A phenylalanine in a loop is the only aromatic residue at the site examined here, on the small subunit of molybdopterin converting factor from Cohaesibacter. The designed binder was a nanobody (VHH), numbered sequentially along its chain, as was the target. All structures and binding effects were predicted by computation, and none was measured.

Target sequence, possibly a single domain: MNITIQCFGAFRPFGEALLISVSHGATVADLHGLFLKKLKEIDPSFDNPILIDNSRFATETTLLASSTLLEEGMQLAVIPPVSGG

Starting nanobody: EVQLVESGGGLVQPGGSLRLSCAASGRTSSIFIMAWFRQAPGQEREFVAGIILEYGYTLYADSVRGRFTNSRDNSKNTLYLQMNSLRAEDTAVYYCAAIGYNYEESDDLLKAVDYWGQGTLVTVSS

Computed backbone of the complex, before any changes:
């Protein structure tokens, strides 16, 4: 199944939004590794999984917990931590 | 210590509009999300709308999407809620809320609120 992730802050250089294929039954926790893989496909020198682990994923209605199941066609945003803030 | 002051509540007819304001002061740099919640008599307080301040990313409850719009004043730490096409079920006390960066992971934004305003009453009635 496919989901779209809108990128902000430190993730913006990888694109305005990224399309990620995930397995049925995948959770937000699984998305951390899949997003890392997608970023490395775009920039093989990327090696900052902690940045992703410190980011939050959001829908149009809320921030998501790591245990939340992903659904087909979800429109997500990845919200990186704010430095200095 | 963040202080939140709501204004703009009142009586309006069904189909009408109101704009609520929330002015934030104090340690406003500590705020991750500013949001509106509401509570009708006999109901739990529920999320209405929010904005992630750094990126301007807006969040809306499904019950208000398309009718309510969040916006903010860049220079004054003020959050606005434009409420259009108001219905009787929108009658509630509306609370401004601030969520800091250290909130516990949860799908429920209500549990994450660090600071509340005093509330402003919106009544939708003929």
């Amino acid at each position: 199944m496919n989901i779209t992730i809108q990128c902000f802050g430190a993730f913006r250089p990888f694109g305005e939004a990224l399309l990620i294929s995930v397995s049925h039954g995948a959770t937000v926790a699984d998305l951390h590794g899949l997003f890392l893989k997608k970023l490395k496909e775009i920039d093989p020198s990327f090696d900052n999984p902690i940045l992703i682990d410190n980011s939050r994923f959001a829908t149009e209605t809320t921030l998501l917990a790591s245990s939340t199941l992903l659904e087909e066609g979800m429109q997500l945003a990845v919200i990186p931590p704010v430095s200095g803030g | 210590e963040v202080q939140l002051v709501e204004s703009g509540g009142g009586l309006v007819q069904p189909g009408g509009s109101l704009r609520l304001s929330c002015a934030a002061s104090g340690r406003t740099s500590s705020i991750f999300i500013m949001a509106w919640f509401r509570q009708a008599p006999g109901q739990e307080r529920e999320f209405v709308a929010g904005i992630i301040l750094e990126y301007g990313y807006t969040l809306y409850a499904d019950s208000v999407r398309g009718r309510f719009t969040n916006s903010r004043d860049n220079s004054k730490n003020t959050l606005y809620l434009q409420m259009n096409s108001l219905r009787a079920e929108d009658t509630a006390v509306y609370y401004c809320a601030a969520i800091g960066y250290n909130y516990e992971e949860s799908d429920d934004l209500l549990k994450a609120v660090d600071y509340w305003g005093q509330g402003t009453l919106v009544t939708v009635s003929s």

In the starting model, CDR2 covered that phenylalanine, target F8, and the nearby I79, while CDR3 reached target R56 and the loop from T62 to S66. Each candidate was built on, and compared with, the best design so far, called the parent sequence. Mutations always refer to the nanobody.

Candidate 1 carried F32S+Y57F+E105Y. F32 had packed against target L63 and I79, Y57 had contacted target F8 and A77 and hydrogen-bonded to the T59 backbone, and E105 had hydrogen-bonded to target S66. The combination was predicted to bind much more weakly and was dropped. No reliable pose emerged. Losing a hydrophobic ring, a hydroxyl and a carboxylate together may have removed too many anchors.

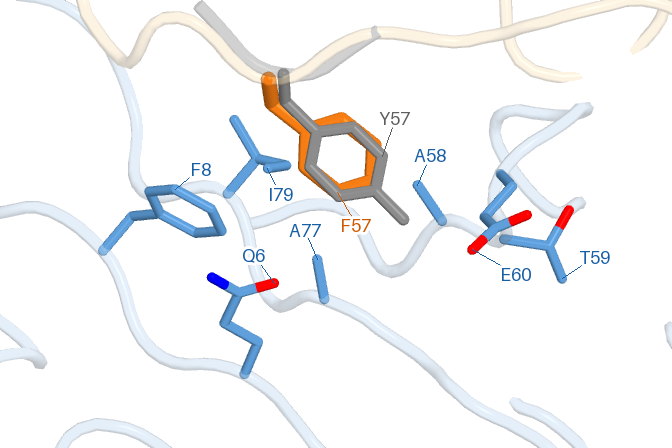
Y57F near target F8, T59, A77 and I79, with the old side chain in gray, the new one in orange and target residues in blue. Only one of the repeated predictions is pictured each time, with dashes for its possible hydrogen bonds; a bond that most other predictions lack is treated as absent in the text.

Candidate 2, E54Y+S106F, altered a glutamate that lay against target V82 and a serine that only grazed target R56, L63 and A65. It was computed to be unfavorable and was not kept. Its placement was uncertain, although a phenyl ring may have been too large for the space at position 106.

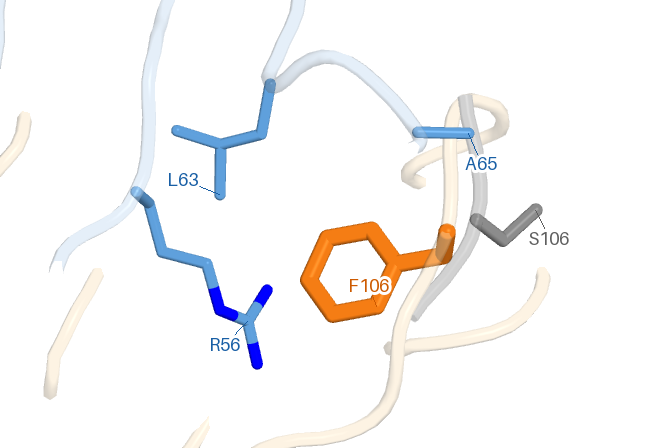
S106F beside target R56, L63 and A65.

In candidate 3, Y57R+Y103F replaced the tyrosine against target F8 and T59 and another that touched target L63 and hydrogen-bonded to R56. These mutations were predicted to impair binding, so the parent sequence stayed. The complex could not be modelled with confidence. A flexible, charged arginine was plausibly a poor substitute for a ring beside target F8.

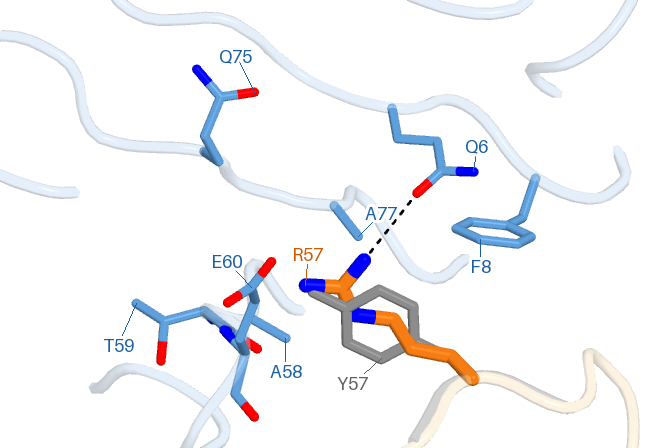
Y57R with target Q6, F8, T59 and A77.

Candidate 4 combined F32L+L59V. F32 in CDR1 had rested on target L63 and I79, and L59 in CDR2 on target E60, T61 and T62. The pair was computed to be strongly unfavorable and was discarded. No dependable pose was found. Both replacements were hydrophobic but smaller, suggesting that reach and shape mattered at one or both positions.

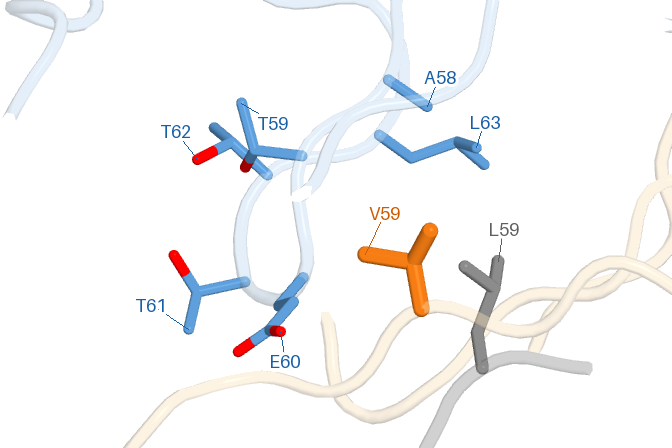
L59V along the target loop from T59 to L63.

Candidate 5 introduced Y103W+D107W into CDR3. Y103 had contacted target R56 and L63, while D107 had hydrogen-bonded to target T62, A65 and T68. Much weaker binding was predicted, and neither mutation was retained. The nanobody found no convincing position. The bulky indoles may have crowded the interface, and tryptophan could not supply the aspartate's hydrogen-bond acceptors.

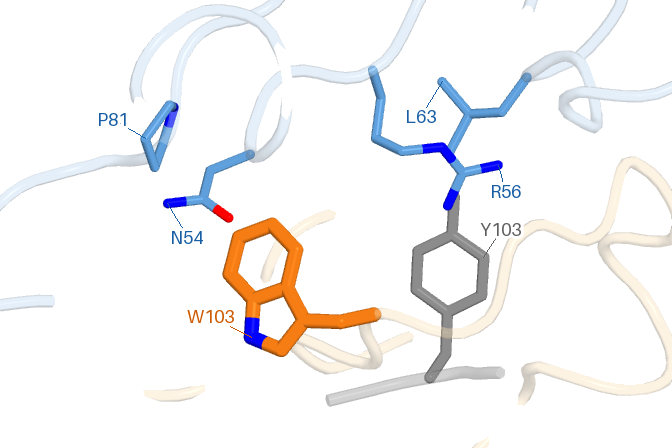
Y103W overlaid on the parent pose, near target N54, R56, L63 and P81.

Candidate 6, Y57W+S106L, changed the tyrosine bonded to the target T59 backbone and the serine at the edge of target R56 and L63. It was predicted to impair binding severely and was set aside. The pose was again unresolved. Either enlarged side chain might have fitted badly, and tryptophan would not present its hydrogen-bond donor where tyrosine did.

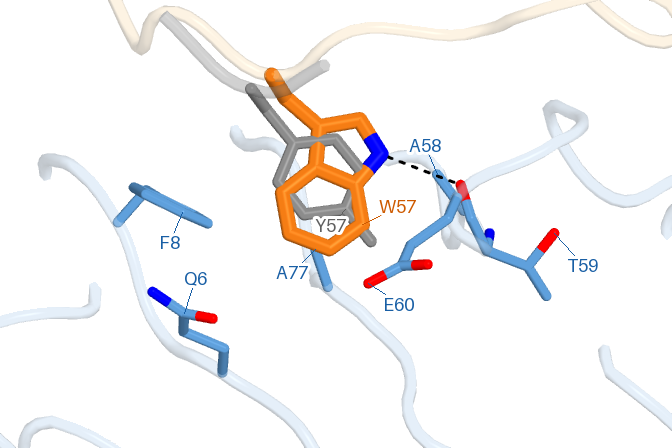
Y57W among target F8, A58, T59 and A77.

Candidate 7 carried T58S+E105D. T58 had only brushed target E60, whereas E105 had packed on target A65 and S66 and hydrogen-bonded to the S66 backbone and side chain. This candidate was predicted to bind more tightly and became the parent sequence. S58 remained peripheral, and D105 preserved the glutamate's contacts. Framework R65 gained a hydrogen bond to target T61, while D107 lost those to target A65 and T68. A shorter carboxylate may have held the same interactions with less flexibility, although neither mutation was tested alone.

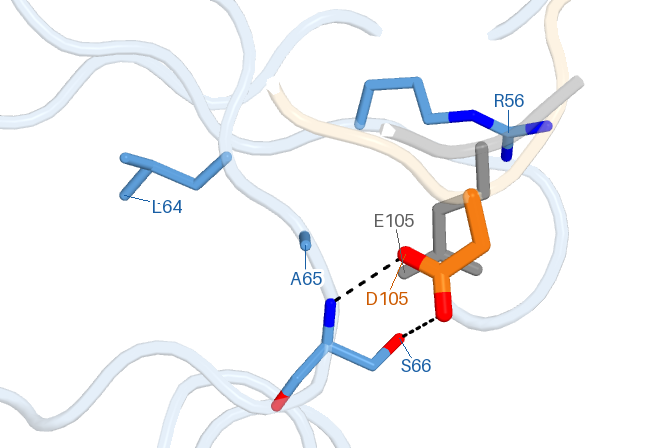
E105D beside target L64, A65 and S66.

Candidate 8 added Y103L+E104A. In the current parent, Y103 packed on target L63 and E104 made no persistent contact. The pair was computed to be favorable and was carried forward. L103 only skimmed target R56 and L63, but the backbone of A104 now hydrogen-bonded to R56. Smaller side chains may have let the CDR3 main chain approach that arginine.

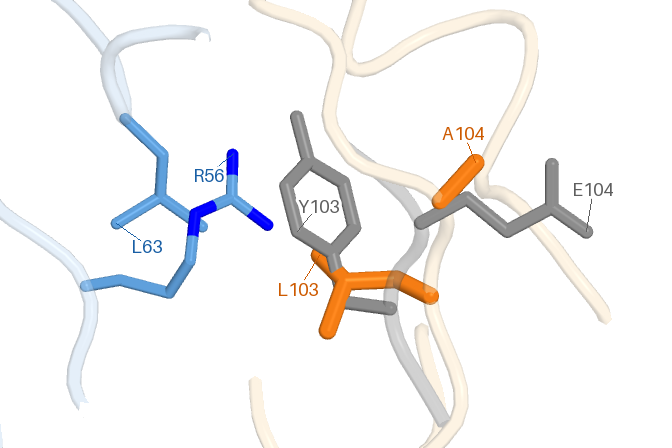
Y103L+E104A near target R56 and L63.

Candidate 9 comprised I33A+Y57S+L103I. I33 had leaned on target L63, Y57 had contacted target F8, T59 and A77, and L103 had lain loosely by target R56 and L63. The candidate was predicted to bind far more weakly and was abandoned. Its docking was indeterminate. Alanine and serine probably left hydrophobic surface uncovered, and the serine hydroxyl was unlikely to reach target T59.

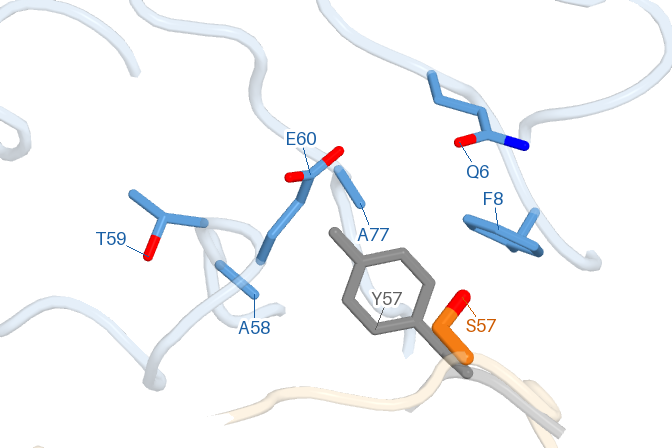
Y57S superimposed on the parent pose, with target F8, T59 and A77.

In candidate 10, Y55F+Y57H+L109Q altered both CDR2 tyrosines beside target F8, of which Y55 also touched target G9, I79 and P80, and a leucine against target L63. The set was computed to be highly unfavorable, leaving the parent unchanged. No trustworthy complex was obtained. Histidine's shorter reach or glutamine's polarity beside a leucine could have been responsible, and the effect of Y55F could not be separated.

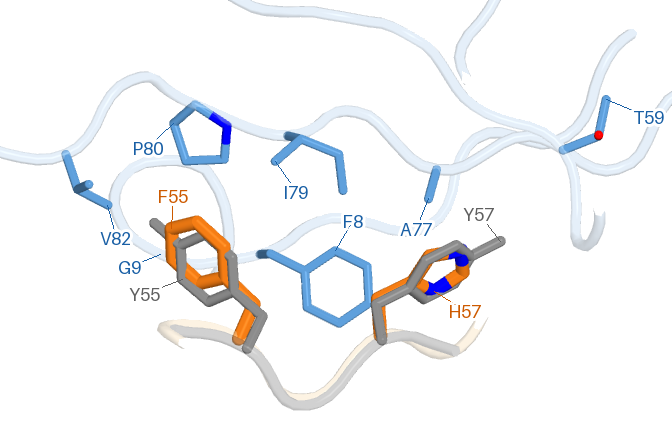
Y55F+Y57H around target F8, G9, T59, I79 and P80.

Candidate 11, Y57S+L103F, revisited the tyrosine against target F8 and T59 and the leucine lightly touching target R56 and L63. The mutations were predicted to impair binding greatly and were not adopted. The binding mode remained undefined. Y57S was shared with candidate 9, which made it the likelier cause without isolating it.

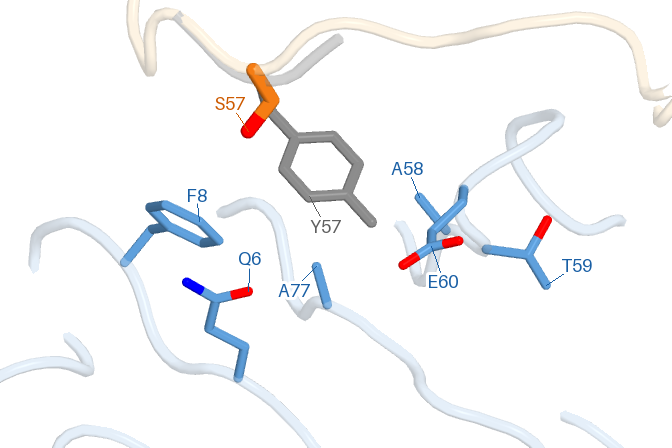
Y57S placed on the parent pose, beside target F8, A58, T59 and A77.

Candidate 12 carried S58K+Y101N+N102Q. S58 had been marginally in contact with target E60, Y101 had packed on target V82, and N102 had no stable partner. Tighter binding was predicted, and this became the parent sequence. K58 still only grazed target E60, and neither N101 nor Q102 made lasting contact. Elsewhere, F32 gained packing on target V82 and Y57 on target I79, while I33 loosened from target L63. Removing the ring at 101 may have let the nanobody settle differently, and lysine may have suited the nearby acid, although no salt bridge appeared.

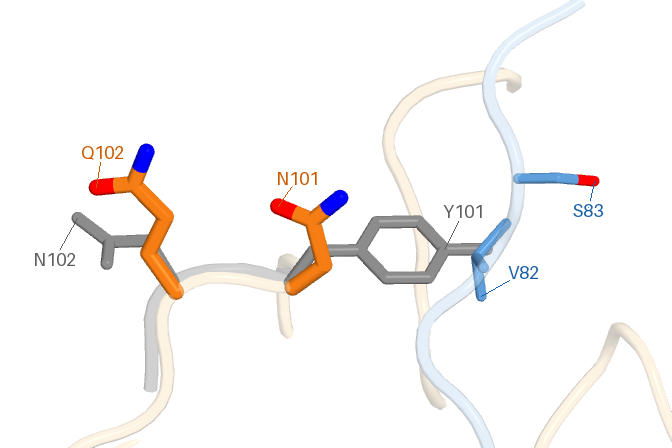
Y101N+N102Q near target V82 and S83.

Candidate 13, I33V+D108N, changed an isoleucine now at the fringe of target L63 and an aspartate with no regular target contact. It was computed to be unfavorable and was not pursued. V33 and N108 were as detached as their predecessors, and L103 gained packing on target L63. These contacts did not explain the decline.

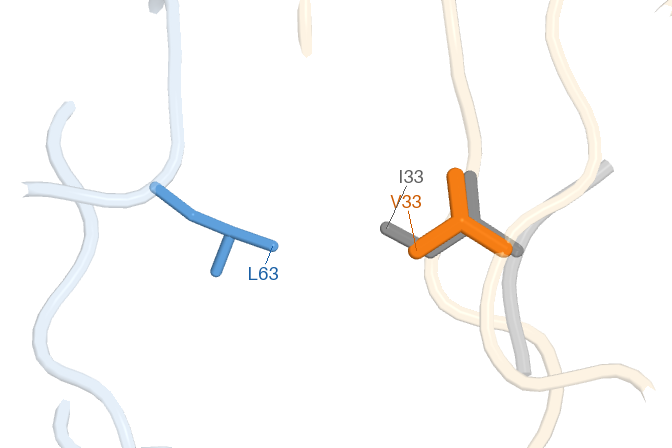
I33V beside target L63.

Candidate 14 paired I33V+L53V, shortening the same isoleucine near target L63 and a CDR2 leucine that did not consistently meet the target. This candidate was predicted to bind more weakly, and the parent stood. The valines added no contacts, although L103 now packed on target R56 and L63. Because I33V recurred in both weaker candidates, isoleucine may have helped to support the nanobody's own loops.

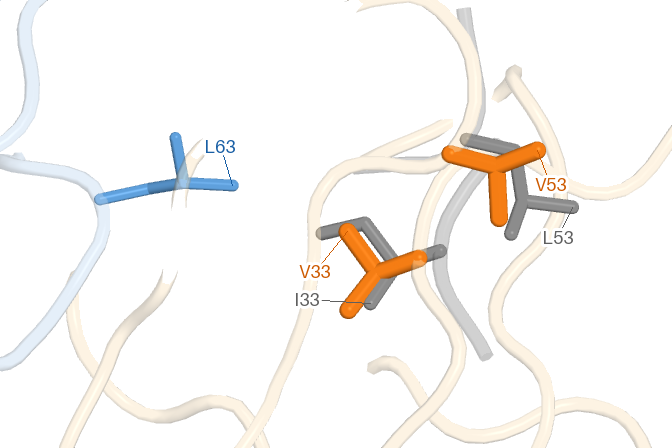
I33V+L53V, with target L63.

Candidate 15 introduced Y55V+L59F. Y55 had packed on target F8, I79 and P80, and L59 on target T61 and T62. The pair was computed to be markedly unfavorable and was dropped. V55 kept the same partners, F59 additionally reached target L63, and E54 gained a hydrogen bond to target S83. However, framework Y60 and R65 lost their hydrogen bonds to target T61. The larger residue at 59 may have displaced the framework, while valine probably covered less surface than tyrosine.

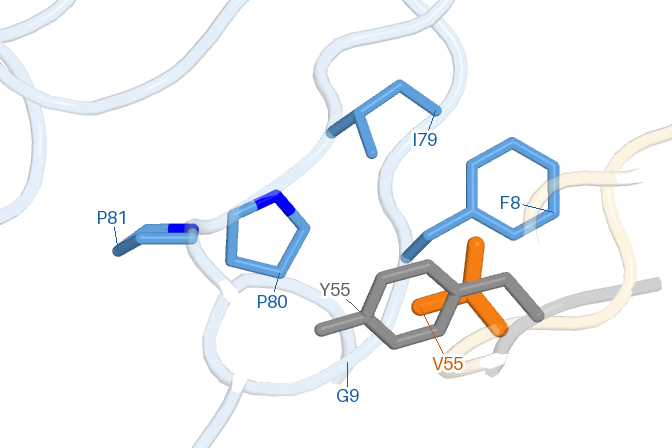
Y55V against target F8, I79 and P80.

Candidate 16, I52R+L59K, replaced an isoleucine resting on target I79 and the leucine on target T61 and T62. It was predicted to impair binding substantially and was not retained. No credible pose resulted. Burying charged side chains at these packing positions would probably have been costly.

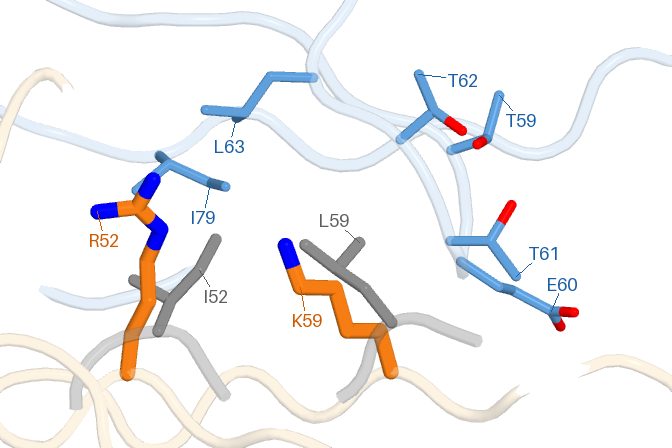
I52R+L59K near target T61, T62, L63 and I79.

Candidate 12 was the best design overall, differing from the start by T58K+Y101N+N102Q+Y103L+E104A+E105D. It was predicted to bind much more tightly than the starting nanobody, with moderate confidence in the modelled interface.

Final nanobody: EVQLVESGGGLVQPGGSLRLSCAASGRTSSIFIMAWFRQAPGQEREFVAGIILEYGYKLYADSVRGRFTNSRDNSKNTLYLQMNSLRAEDTAVYYCAAIGNQLADSDDLLKAVDYWGQGTLVTVSS

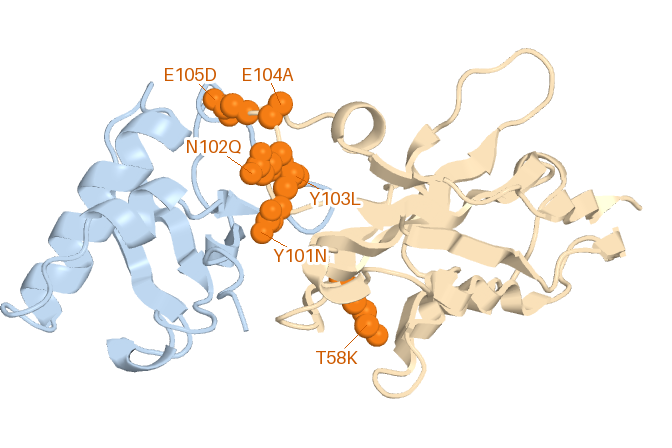
The final complex, with the target in pale blue, the nanobody in pale orange and side chains differing from the start as orange spheres.

Overall, the predictions favored aromatic and aliphatic cover for target F8, A77, I79, P80 and V82, supplied by nanobody F32, I52, Y55 and Y57. Tyrosine suited position 57, apparently by combining ring packing with a hydrogen bond to the target T59 backbone. Every candidate that replaced it fared worse, although each carried other mutations. Along target E60 to T62, the models favored a medium-sized leucine at nanobody position 59, backbone hydrogen bonds from Y60 and D107, and a salt bridge from R65 to target E60.

In CDR3, the predictions favored a short carboxylate at 105 for target S66, leucine at 103, and small residues at 104 and 106, whose backbones bonded to target R56. Combinations to avoid were those that added bulk at nanobody positions 105 to 107, put charge at 52 or 59, resized L59, or shrank F32, I33 or Y55.